Target, a DUF1330 domain-containing protein from Alphaproteobacteria: MPKGYWVAHIDVEDTERYKDYIAANAAPFAEYGARFLVRGGRKEVREGQMRSRTVVIEFKDFETAKACYDSVAYQDAKALRDPVSAGDMEIIEGYGG

Starting antibody Fv: VH: QVQLQESGPGLVKPSETLSLTCTVSGFSISKNWWHWVRQAPGKGLEWLGVIGPRGDTKYNTPFTSRLTISVDTSKNQFSLKLSSVTAADTAVYYCARLYGAALDHWGQGTLVTVSS VL: EIVLTQSPDFQSVTPKEKVTITCRASQSVSNNLHWYQQKPDQSPKLLIKHISTLESGIPSRFSGSGSGTDFTLTINSLEAEDAATYYCQQNKKGTATFGQGTKLEIK

Structure prediction before any mutation:
């Protein structure tokens, strides 16, 4: 069964206020079984342009990844980060055979 | 469901302080960002300022010396005070919630007239 | 200060026409560009957030596009109820700026 993923590229514009989002997102991440594979790790941009922070989160499947994003708990957490960060984010199905 | 409602005097004398309150129901005010926007008769929308979850504020530059936005979490309210008003401050005043990156809920608006 | 300039200021339109409204920012606002509709004597209503994402309950005839500094709101097959004033708005770095508005009236 293919996993579901959040792939995000983010510029954090106010690091102290972004911590409020990090604290608030813990509950919905726990509820939906989110597992960080990449959490702002070291990177080298080889082609194109990328925002400074990359996050990759794995979920059980695509529908679970969507359900986490659409949940009231996650959307309330996201509201805390919206004015203090800029990002591109997608939900994508993993490769499965 | 989230609702926002502006309240306060509809008439304010020149040189006095305009004071409005936005009452929020259906959502906790303490973990979010709250905006004030106004619209003079026949004119466009003018952003006034915002207050965040830690009480931090940002004001539109022309208003920095006259505008104060504050929050009362016990009443689930946030407020606007604009000092030294003139006829140019006559407008419909809106409060709004920033959610999902945009202003998704607005109050119905309240007209404040500055007149002698 | 970021200035948003809309075009046109006013447009008289016929039902079922395709209508395009533009918004130009004086500097890049990245994807922090949103569109609102305001009918007479009503509060603004969010239509589109992040350039192109329709808010729940907004008809699919509305769409948004653009990037960086140049943005477009499109109404495919205008309905009479779409007569309103439309505003673009940016909120980069937690502040906000509105365009001056575009008024659409039905011919």
């Amino acid at each position: 069964m293919p996993k579901g993923y959040w792939v995000a590229h983010i510029d954090v514009e106010d690091t102290e206020r972004y911590k409020d989002y990090i604290a608030a997102n813990a509950a919905p991440f726990a509820e939906y079984g989110a597992r960080f594979l990449v959490r702002g790790g070291r990177k080298e941009v080889r082609e194109g342009q990328m925002r400074s922070r990359t996050v990759v989160i794995e979920f059980k499947d695509f529908e679970t990844a969507k359900a986490c994003y659409d949940s009231v708990a996650y959307q309330d957490a996201k509201a805390l980060r919206d004015p203090v960060s800029a990002g591109d984010m997608e939900i994508i199905e993993g490769y499965g055979g | 469901q989230v609702q926002l409602q502006e309240s306060g005097p509809g008439l304010v004398k020149p040189s006095e302080t305009l004071s409005l309150t936005c009452t929020v129901s259906g959502f906790s005010i303490s973990k979010n960002w709250w905006h004030w926007v106004r619209q003079a008769p026949g004119k466009g929308l003018e952003w006034l300022g915002v207050i965040g979850p830690r009480g931090d504020t940002k004001y539109n530059t022309p208003f920095t010396s006259r505008l104060t936005i504050s929050v009362d979490t016990s009443k689930n309210q946030f407020s606007l005070k604009l000092s030294s008003v003139t006829a140019a401050d006559t407008a419909v005043y809106y409060c709004a919630r920033l959610y999902g990156a945009a202003l998704d809920h607005w109050g119905q608006g309240t007209l404040v007239t500055v007149s002698s | 200060e970021i200035v948003l300039t809309q075009s046109p200021d006013f447009q008289s339109v016929t039902p079922k026409e395709k209508v395009t409204i533009t918004c130009r920012a004086s500097q890049s606002v990245s994807n922090n560009l949103h569109w609102y509709q305001q009918k007479p004597d009503q509060s603004p209503k969010l239509l589109i957030k992040h350039i192109s994402t329709l808010e729940s309950g907004i008809p699919s005839r509305f769409s948004g596009s653009g990037s960086g500094t140049d943005f477009t709101l499109t109404i495919n097959s205008l309905e009479a109820e779409d007569a309103a004033t439309y505003y673009c708005q940016q909120n980069k770095k937690g502040t906000a700026t509105f365009g001056q508005g575009t008024k659409l009236e039905i011919k």

The site spans two mostly helical stretches of the target and their adjoining loops, Glu13 to Asp20 and Gln75 to Ala86. It is largely acidic, with a basic Arg17 and a nonpolar patch at Ala79, Leu80, Pro83 and Val84. Antibody residues are always marked heavy or light and are numbered sequentially along each chain; unmarked residues belong to the target. All structures are computed, and every outcome is a prediction from a modelled interface rather than a measurement.

Each candidate is compared with the parent sequence, meaning the best design up to that point.

## Candidate 1

Changing light lysine 93 to isoleucine leaves predicted affinity about the same. This CDR-L3 lysine only grazes Glu13 and Pro83, whereas isoleucine rests against Glu13. Heavy Asp56 also settles against Arg17, but heavy-chain packing with Leu80, Asp82 and Pro83 is reduced, so gains and losses may cancel. The parent sequence stays.

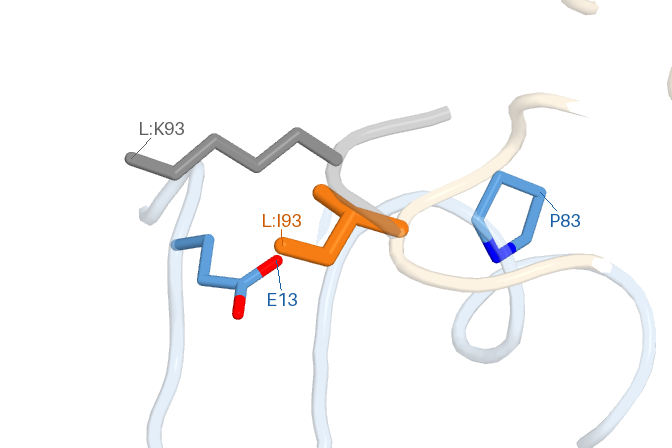
Light lysine 93 to isoleucine, with the old side chain in gray, the new one in orange, and target Glu13 and Pro83 in blue. Here and below, any dashes link polar atoms that lie close in one sampled model; only those that persist from model to model count as bonds in the text.

## Candidate 2

Heavy tyrosine 99 to lysine, heavy glycine 100 to serine, light asparagine 91 to tyrosine and light lysine 93 to serine together come out behind in the prediction. Of these CDR3 positions, heavy Tyr99 is the most engaged, lying along Gln75, Asp76 and Ala79. Its loss is a plausible cause, but the candidate cannot be placed reliably on the target and no substitution is isolated.

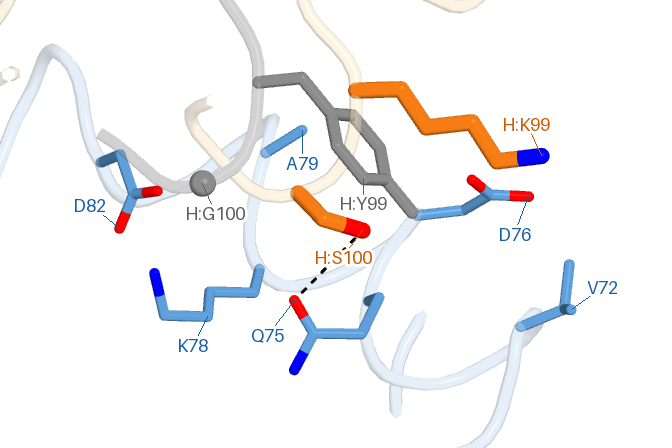
Heavy tyrosine 99 to lysine and heavy glycine 100 to serine, near target Gln75, Asp76, Ala79 and Asp82.

## Candidate 3

With heavy tyrosine 99 to leucine, predicted binding is weaker. Besides packing against the helix, this CDR-H3 tyrosine hydrogen bonds to the side chain and backbone of Asp76. Leucine's contacts are uncertain, but it has neither ring nor hydroxyl, which suggests that hydrophobicity alone is insufficient here.

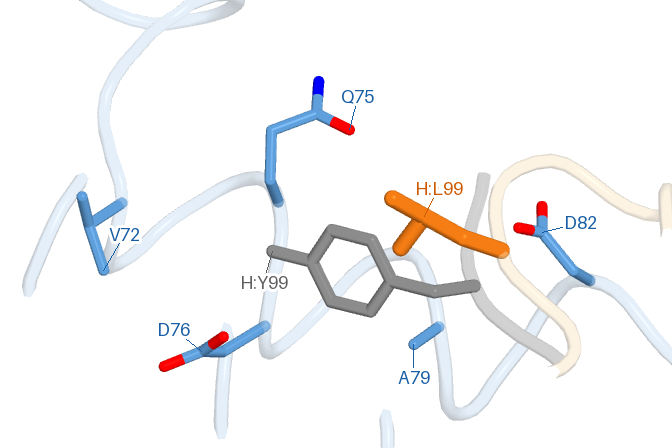
Heavy tyrosine 99 to leucine, beside target Gln75, Asp76 and Ala79.

## Candidate 4

The substitution of light serine 30 to methionine makes predicted affinity fall. The serine, in CDR-L1, hydrogen bonds to Arg51. The new complex is poorly defined, though a long nonpolar side chain is probably a poor replacement for a small polar one at this edge of the site.

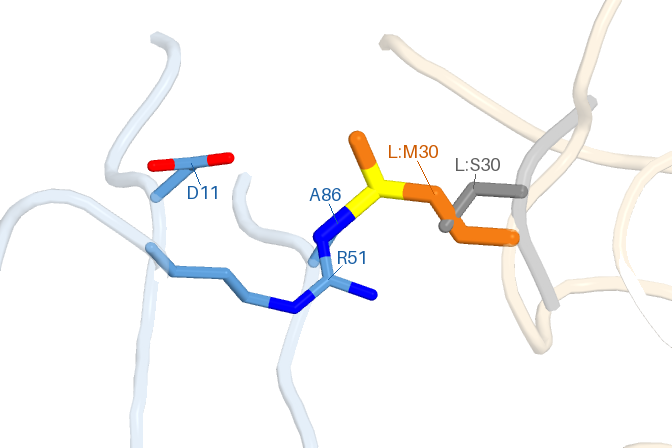
Light serine 30 to methionine, with target Asp11, Arg51 and Ala86.

## Candidate 5

On changing heavy proline 53 to glutamate, the modelled interface deteriorates. The CDR-H2 proline sits against Leu80, and no dependable arrangement emerges for glutamate. A negative charge may be unwelcome between that leucine and the nearby Asp20.

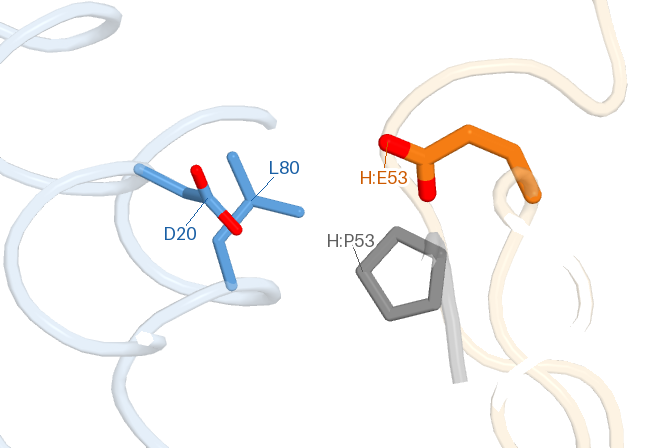
Heavy proline 53 to glutamate, near target Asp20 and Leu80.

## Candidate 6

Heavy glycine 100 to phenylalanine gives weaker predicted binding. In the parent sequence, this CDR-H3 glycine just brushes Lys78 and Asp82. Where the ring would go is unresolved; it may crowd the target or distort the loop.

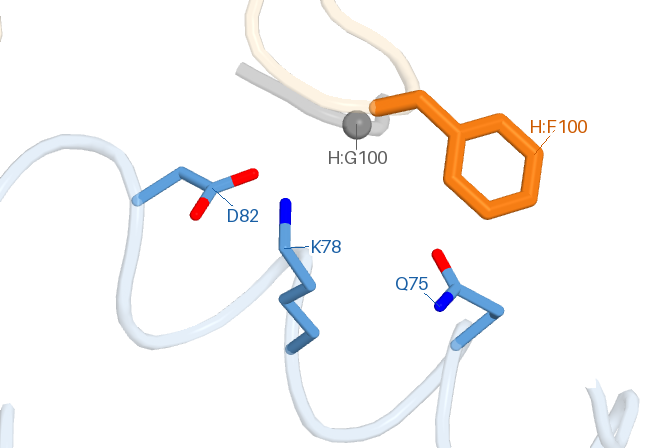
Heavy glycine 100 to phenylalanine, with target Gln75, Lys78 and Asp82.

## Candidate 7

With light lysine 92 to arginine, predicted affinity rises. The CDR-L3 lysine has no lasting contact with the target, while arginine forms a salt bridge with Glu13. Since the charge is unchanged, the gain likely comes from the reach and hydrogen-bonding geometry of the guanidinium group. This candidate becomes the parent sequence.

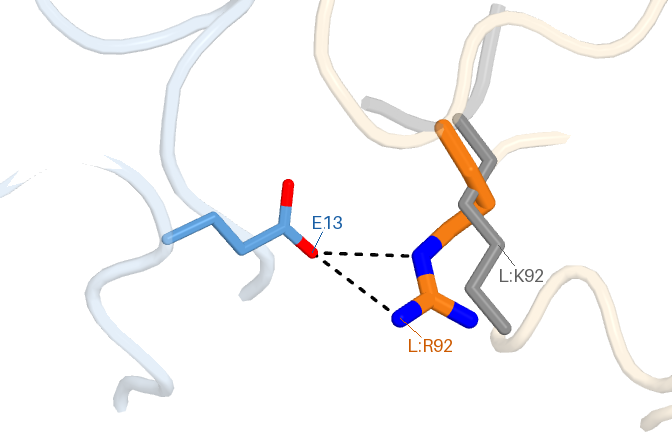
Light lysine 92 to arginine, beside target Glu13.

## Candidate 8

This candidate combines heavy asparagine 32 to tyrosine, heavy tryptophan 33 to tyrosine, heavy glycine 100 to lysine and light lysine 93 to arginine. Predicted binding is far weaker. In the parent sequence, heavy Trp33 leans on Pro83 and light Lys93 hydrogen bonds through its backbone to Glu13, while heavy Asn32 and heavy Gly100 only skim the target. Enlarging those small residues could cause crowding, but without a trustworthy structure the cause remains open.

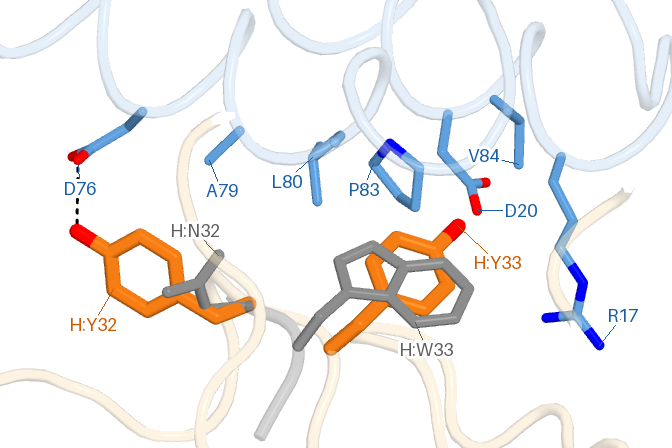
Heavy tryptophan 33 to tyrosine and heavy asparagine 32 to tyrosine, near target Arg17, Asp20, Ala79 and Pro83.

## Candidate 9

Heavy tryptophan 33 to tyrosine, on its own, comes out level in the prediction. This CDR-H1 position trades Pro83 for packing against Arg17 and Leu80 and a hydrogen bond to Asp20. The antibody shifts, so that heavy Arg54 bonds to the Glu16 backbone while heavy Ala101 loses its backbone bond to Asp82. The substitution is not kept, and by itself it does not account for candidate 8.

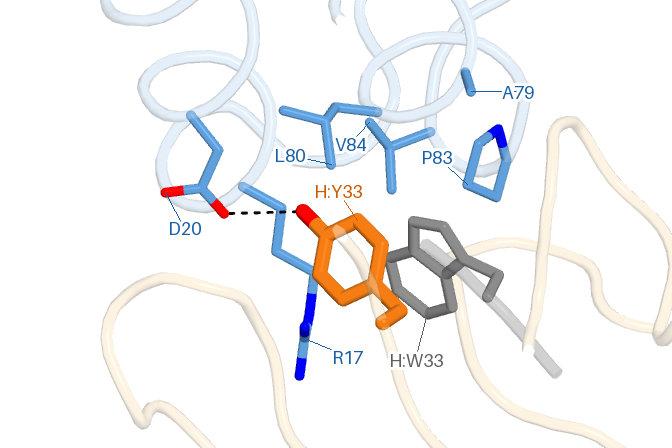
Heavy tryptophan 33 to tyrosine, with target Arg17, Asp20, Leu80 and Pro83.

## Candidate 10

After changing light lysine 93 to asparagine, predicted affinity falls sharply, and the complex is no longer well defined. The lysine's bond to Glu13 uses its backbone, which asparagine also has, so the contacts do not explain the result. Isoleucine is tolerated in candidate 1, on a different parent sequence, so loop shape may matter more than charge.

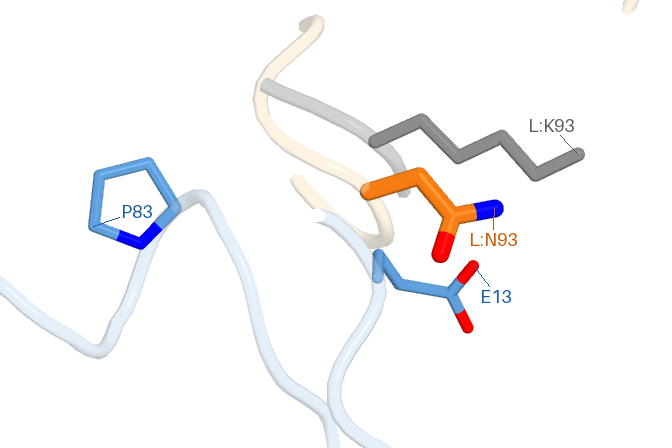
Light lysine 93 to asparagine, near target Glu13 and Pro83.

## Candidate 11

Heavy leucine 98 to glutamate comes out far ahead in the prediction. The CDR-H3 leucine lies against Pro83, whereas glutamate forms a salt bridge with Arg17. The antibody repositions: heavy Trp33 and heavy Pro53 leave Pro83 and Leu80 for Asp20, and heavy Arg54 bonds to the Glu16 backbone and is no longer close to Arg17.

Giving Arg17 an opposite charge as a partner while relieving a like-charge contact probably drives the gain. Candidate 9 shares several of these rearrangements without benefit, which points to the salt bridge itself. The substitution joins light Arg92 in the parent sequence.

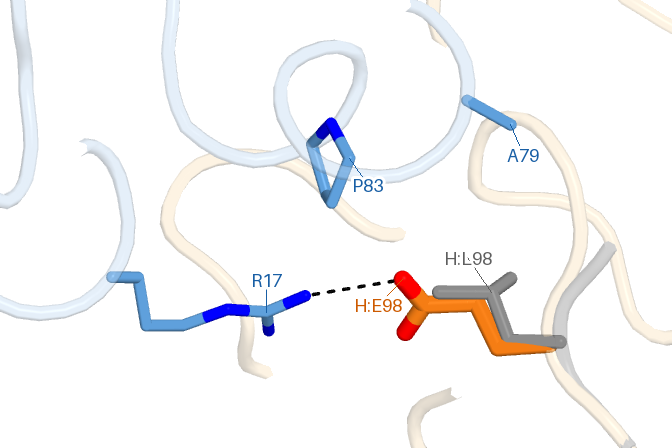
Heavy leucine 98 to glutamate, with the old binder laid onto the new pose beside target Arg17, Ala79 and Pro83.

## Candidate 12

Here the substitutions are heavy proline 53 to asparagine, heavy glycine 100 to valine, heavy alanine 101 to histidine and light arginine 92 to glutamine. The modelled interface deteriorates greatly, leaving no credible placement. Glutamine cannot keep the Glu13 salt bridge. Added bulk might also disturb the backbone bond from heavy Gly100 to Ala79 or the fit of heavy Ala101 against Pro83, and heavy Pro53 is no longer there to meet Asp20. These effects cannot be separated.

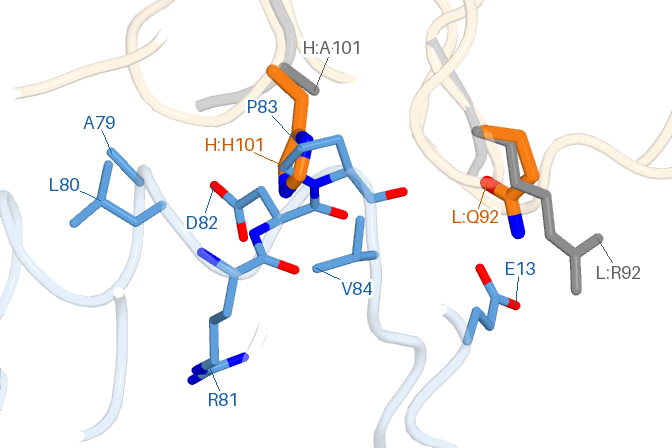
Heavy alanine 101 to histidine and light arginine 92 to glutamine, laid onto the earlier design's pose near target Glu13, Asp82 and Pro83.

## Candidate 13

This candidate combines heavy tryptophan 33 to phenylalanine, heavy proline 53 to serine, heavy glycine 100 to serine and light serine 30 to asparagine. Predicted binding is stronger. Heavy Phe33 gives up the tryptophan's hydrogen bond to Asp20 but extends its packing from Arg17 to Asp20 and Leu80. Heavy Ser100 replaces the glycine's backbone bond to Ala79 with packing there and a hydrogen bond to Asp82.

Heavy Ser53 loses the proline's contact with Asp20, and light Asn30 only grazes Glu13 and Ala86, from a position that has no stable contact in the parent sequence. Heavy positions 33 and 100 look the likelier contributors, though neither substitution is tested alone. All four are carried forward.

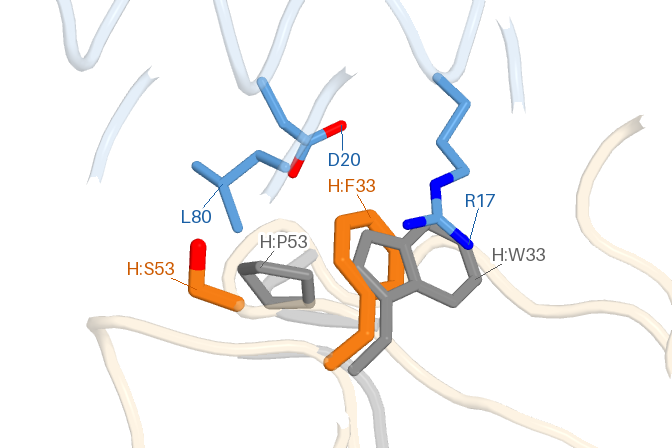
Heavy tryptophan 33 to phenylalanine and heavy proline 53 to serine, with target Arg17, Asp20 and Leu80.

## Candidate 14

With heavy phenylalanine 33 to arginine, predicted affinity falls steeply. The ring nestles among Arg17, Asp20 and Leu80, while the arginine variant finds no convincing fit. Although arginine could in principle pair with Asp20, repulsion from Arg17 and the loss of aromatic packing probably outweigh that.

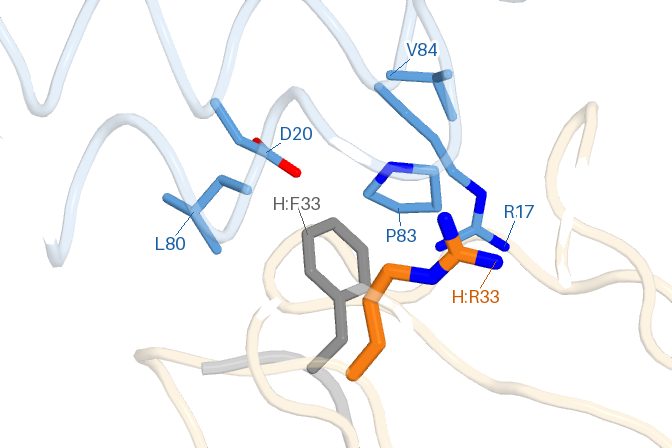
Heavy phenylalanine 33 to arginine, near target Arg17, Asp20 and Leu80.

## Candidate 15

Heavy phenylalanine 33 to tyrosine leaves predicted binding essentially unchanged. Tyrosine retains the packing against Arg17 and Leu80 and meets Asp20 with a hydrogen bond. Elsewhere, heavy Ala101 gains contact with Asp82 and heavy Arg54 loses its bond to the Glu16 backbone. The ring seems to matter more than the hydroxyl, and the parent sequence keeps phenylalanine.

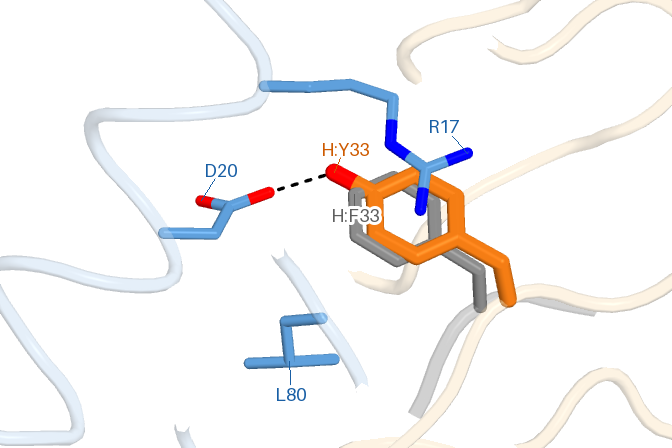
Heavy phenylalanine 33 to tyrosine, beside target Arg17, Asp20 and Leu80.

## What the predictions favor

Candidate 13 ranks best overall: VH: QVQLQESGPGLVKPSETLSLTCTVSGFSISKNFWHWVRQAPGKGLEWLGVIGSRGDTKYNTPFTSRLTISVDTSKNQFSLKLSSVTAADTAVYYCAREYSAALDHWGQGTLVTVSS VL: EIVLTQSPDFQSVTPKEKVTITCRASQSVNNNLHWYQQKPDQSPKLLIKHISTLESGIPSRFSGSGSGTDFTLTINSLEAEDAATYYCQQNRKGTATFGQGTKLEIK

It differs from the start by heavy Phe33, heavy Ser53, heavy Glu98, heavy Ser100, light Asn30 and light Arg92. Its interface is modelled with confidence, and its predicted binding is far stronger than the starting design's.

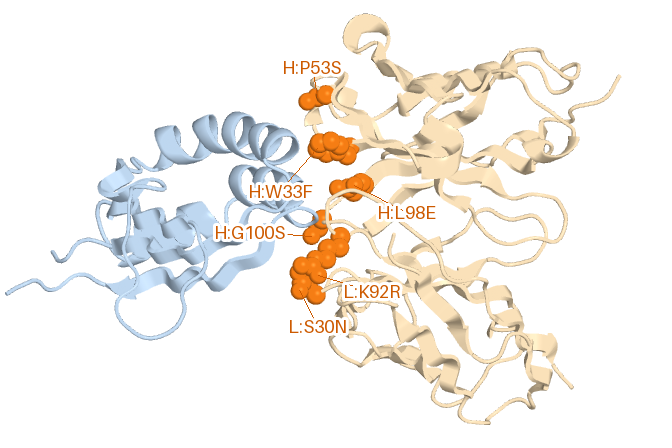
The whole final complex, with the target in pale blue, the binder in pale orange and side chains that differ from the start as orange spheres.

The predictions favor matching the target's charges individually. The clearest cases are glutamate at heavy 98 for Arg17 and arginine at light 92 for Glu13, supported by salt bridges from heavy Arg54 to Asp20 and heavy Lys58 to Asp14. They also favor aromatic rings against the helices: tyrosine at heavy 99 for Asp76 and Ala79, and phenylalanine or tyrosine at heavy 33 for Arg17, Asp20 and Leu80. Small residues appear to suit heavy 100 and heavy 101, where serine reaches Asp82 and alanine fits against Pro83.

The predictions argue against arginine at heavy 33, glutamate at heavy 53, a nonaromatic residue at heavy 99, bulk at heavy 100, methionine at light 30 and asparagine at light 93.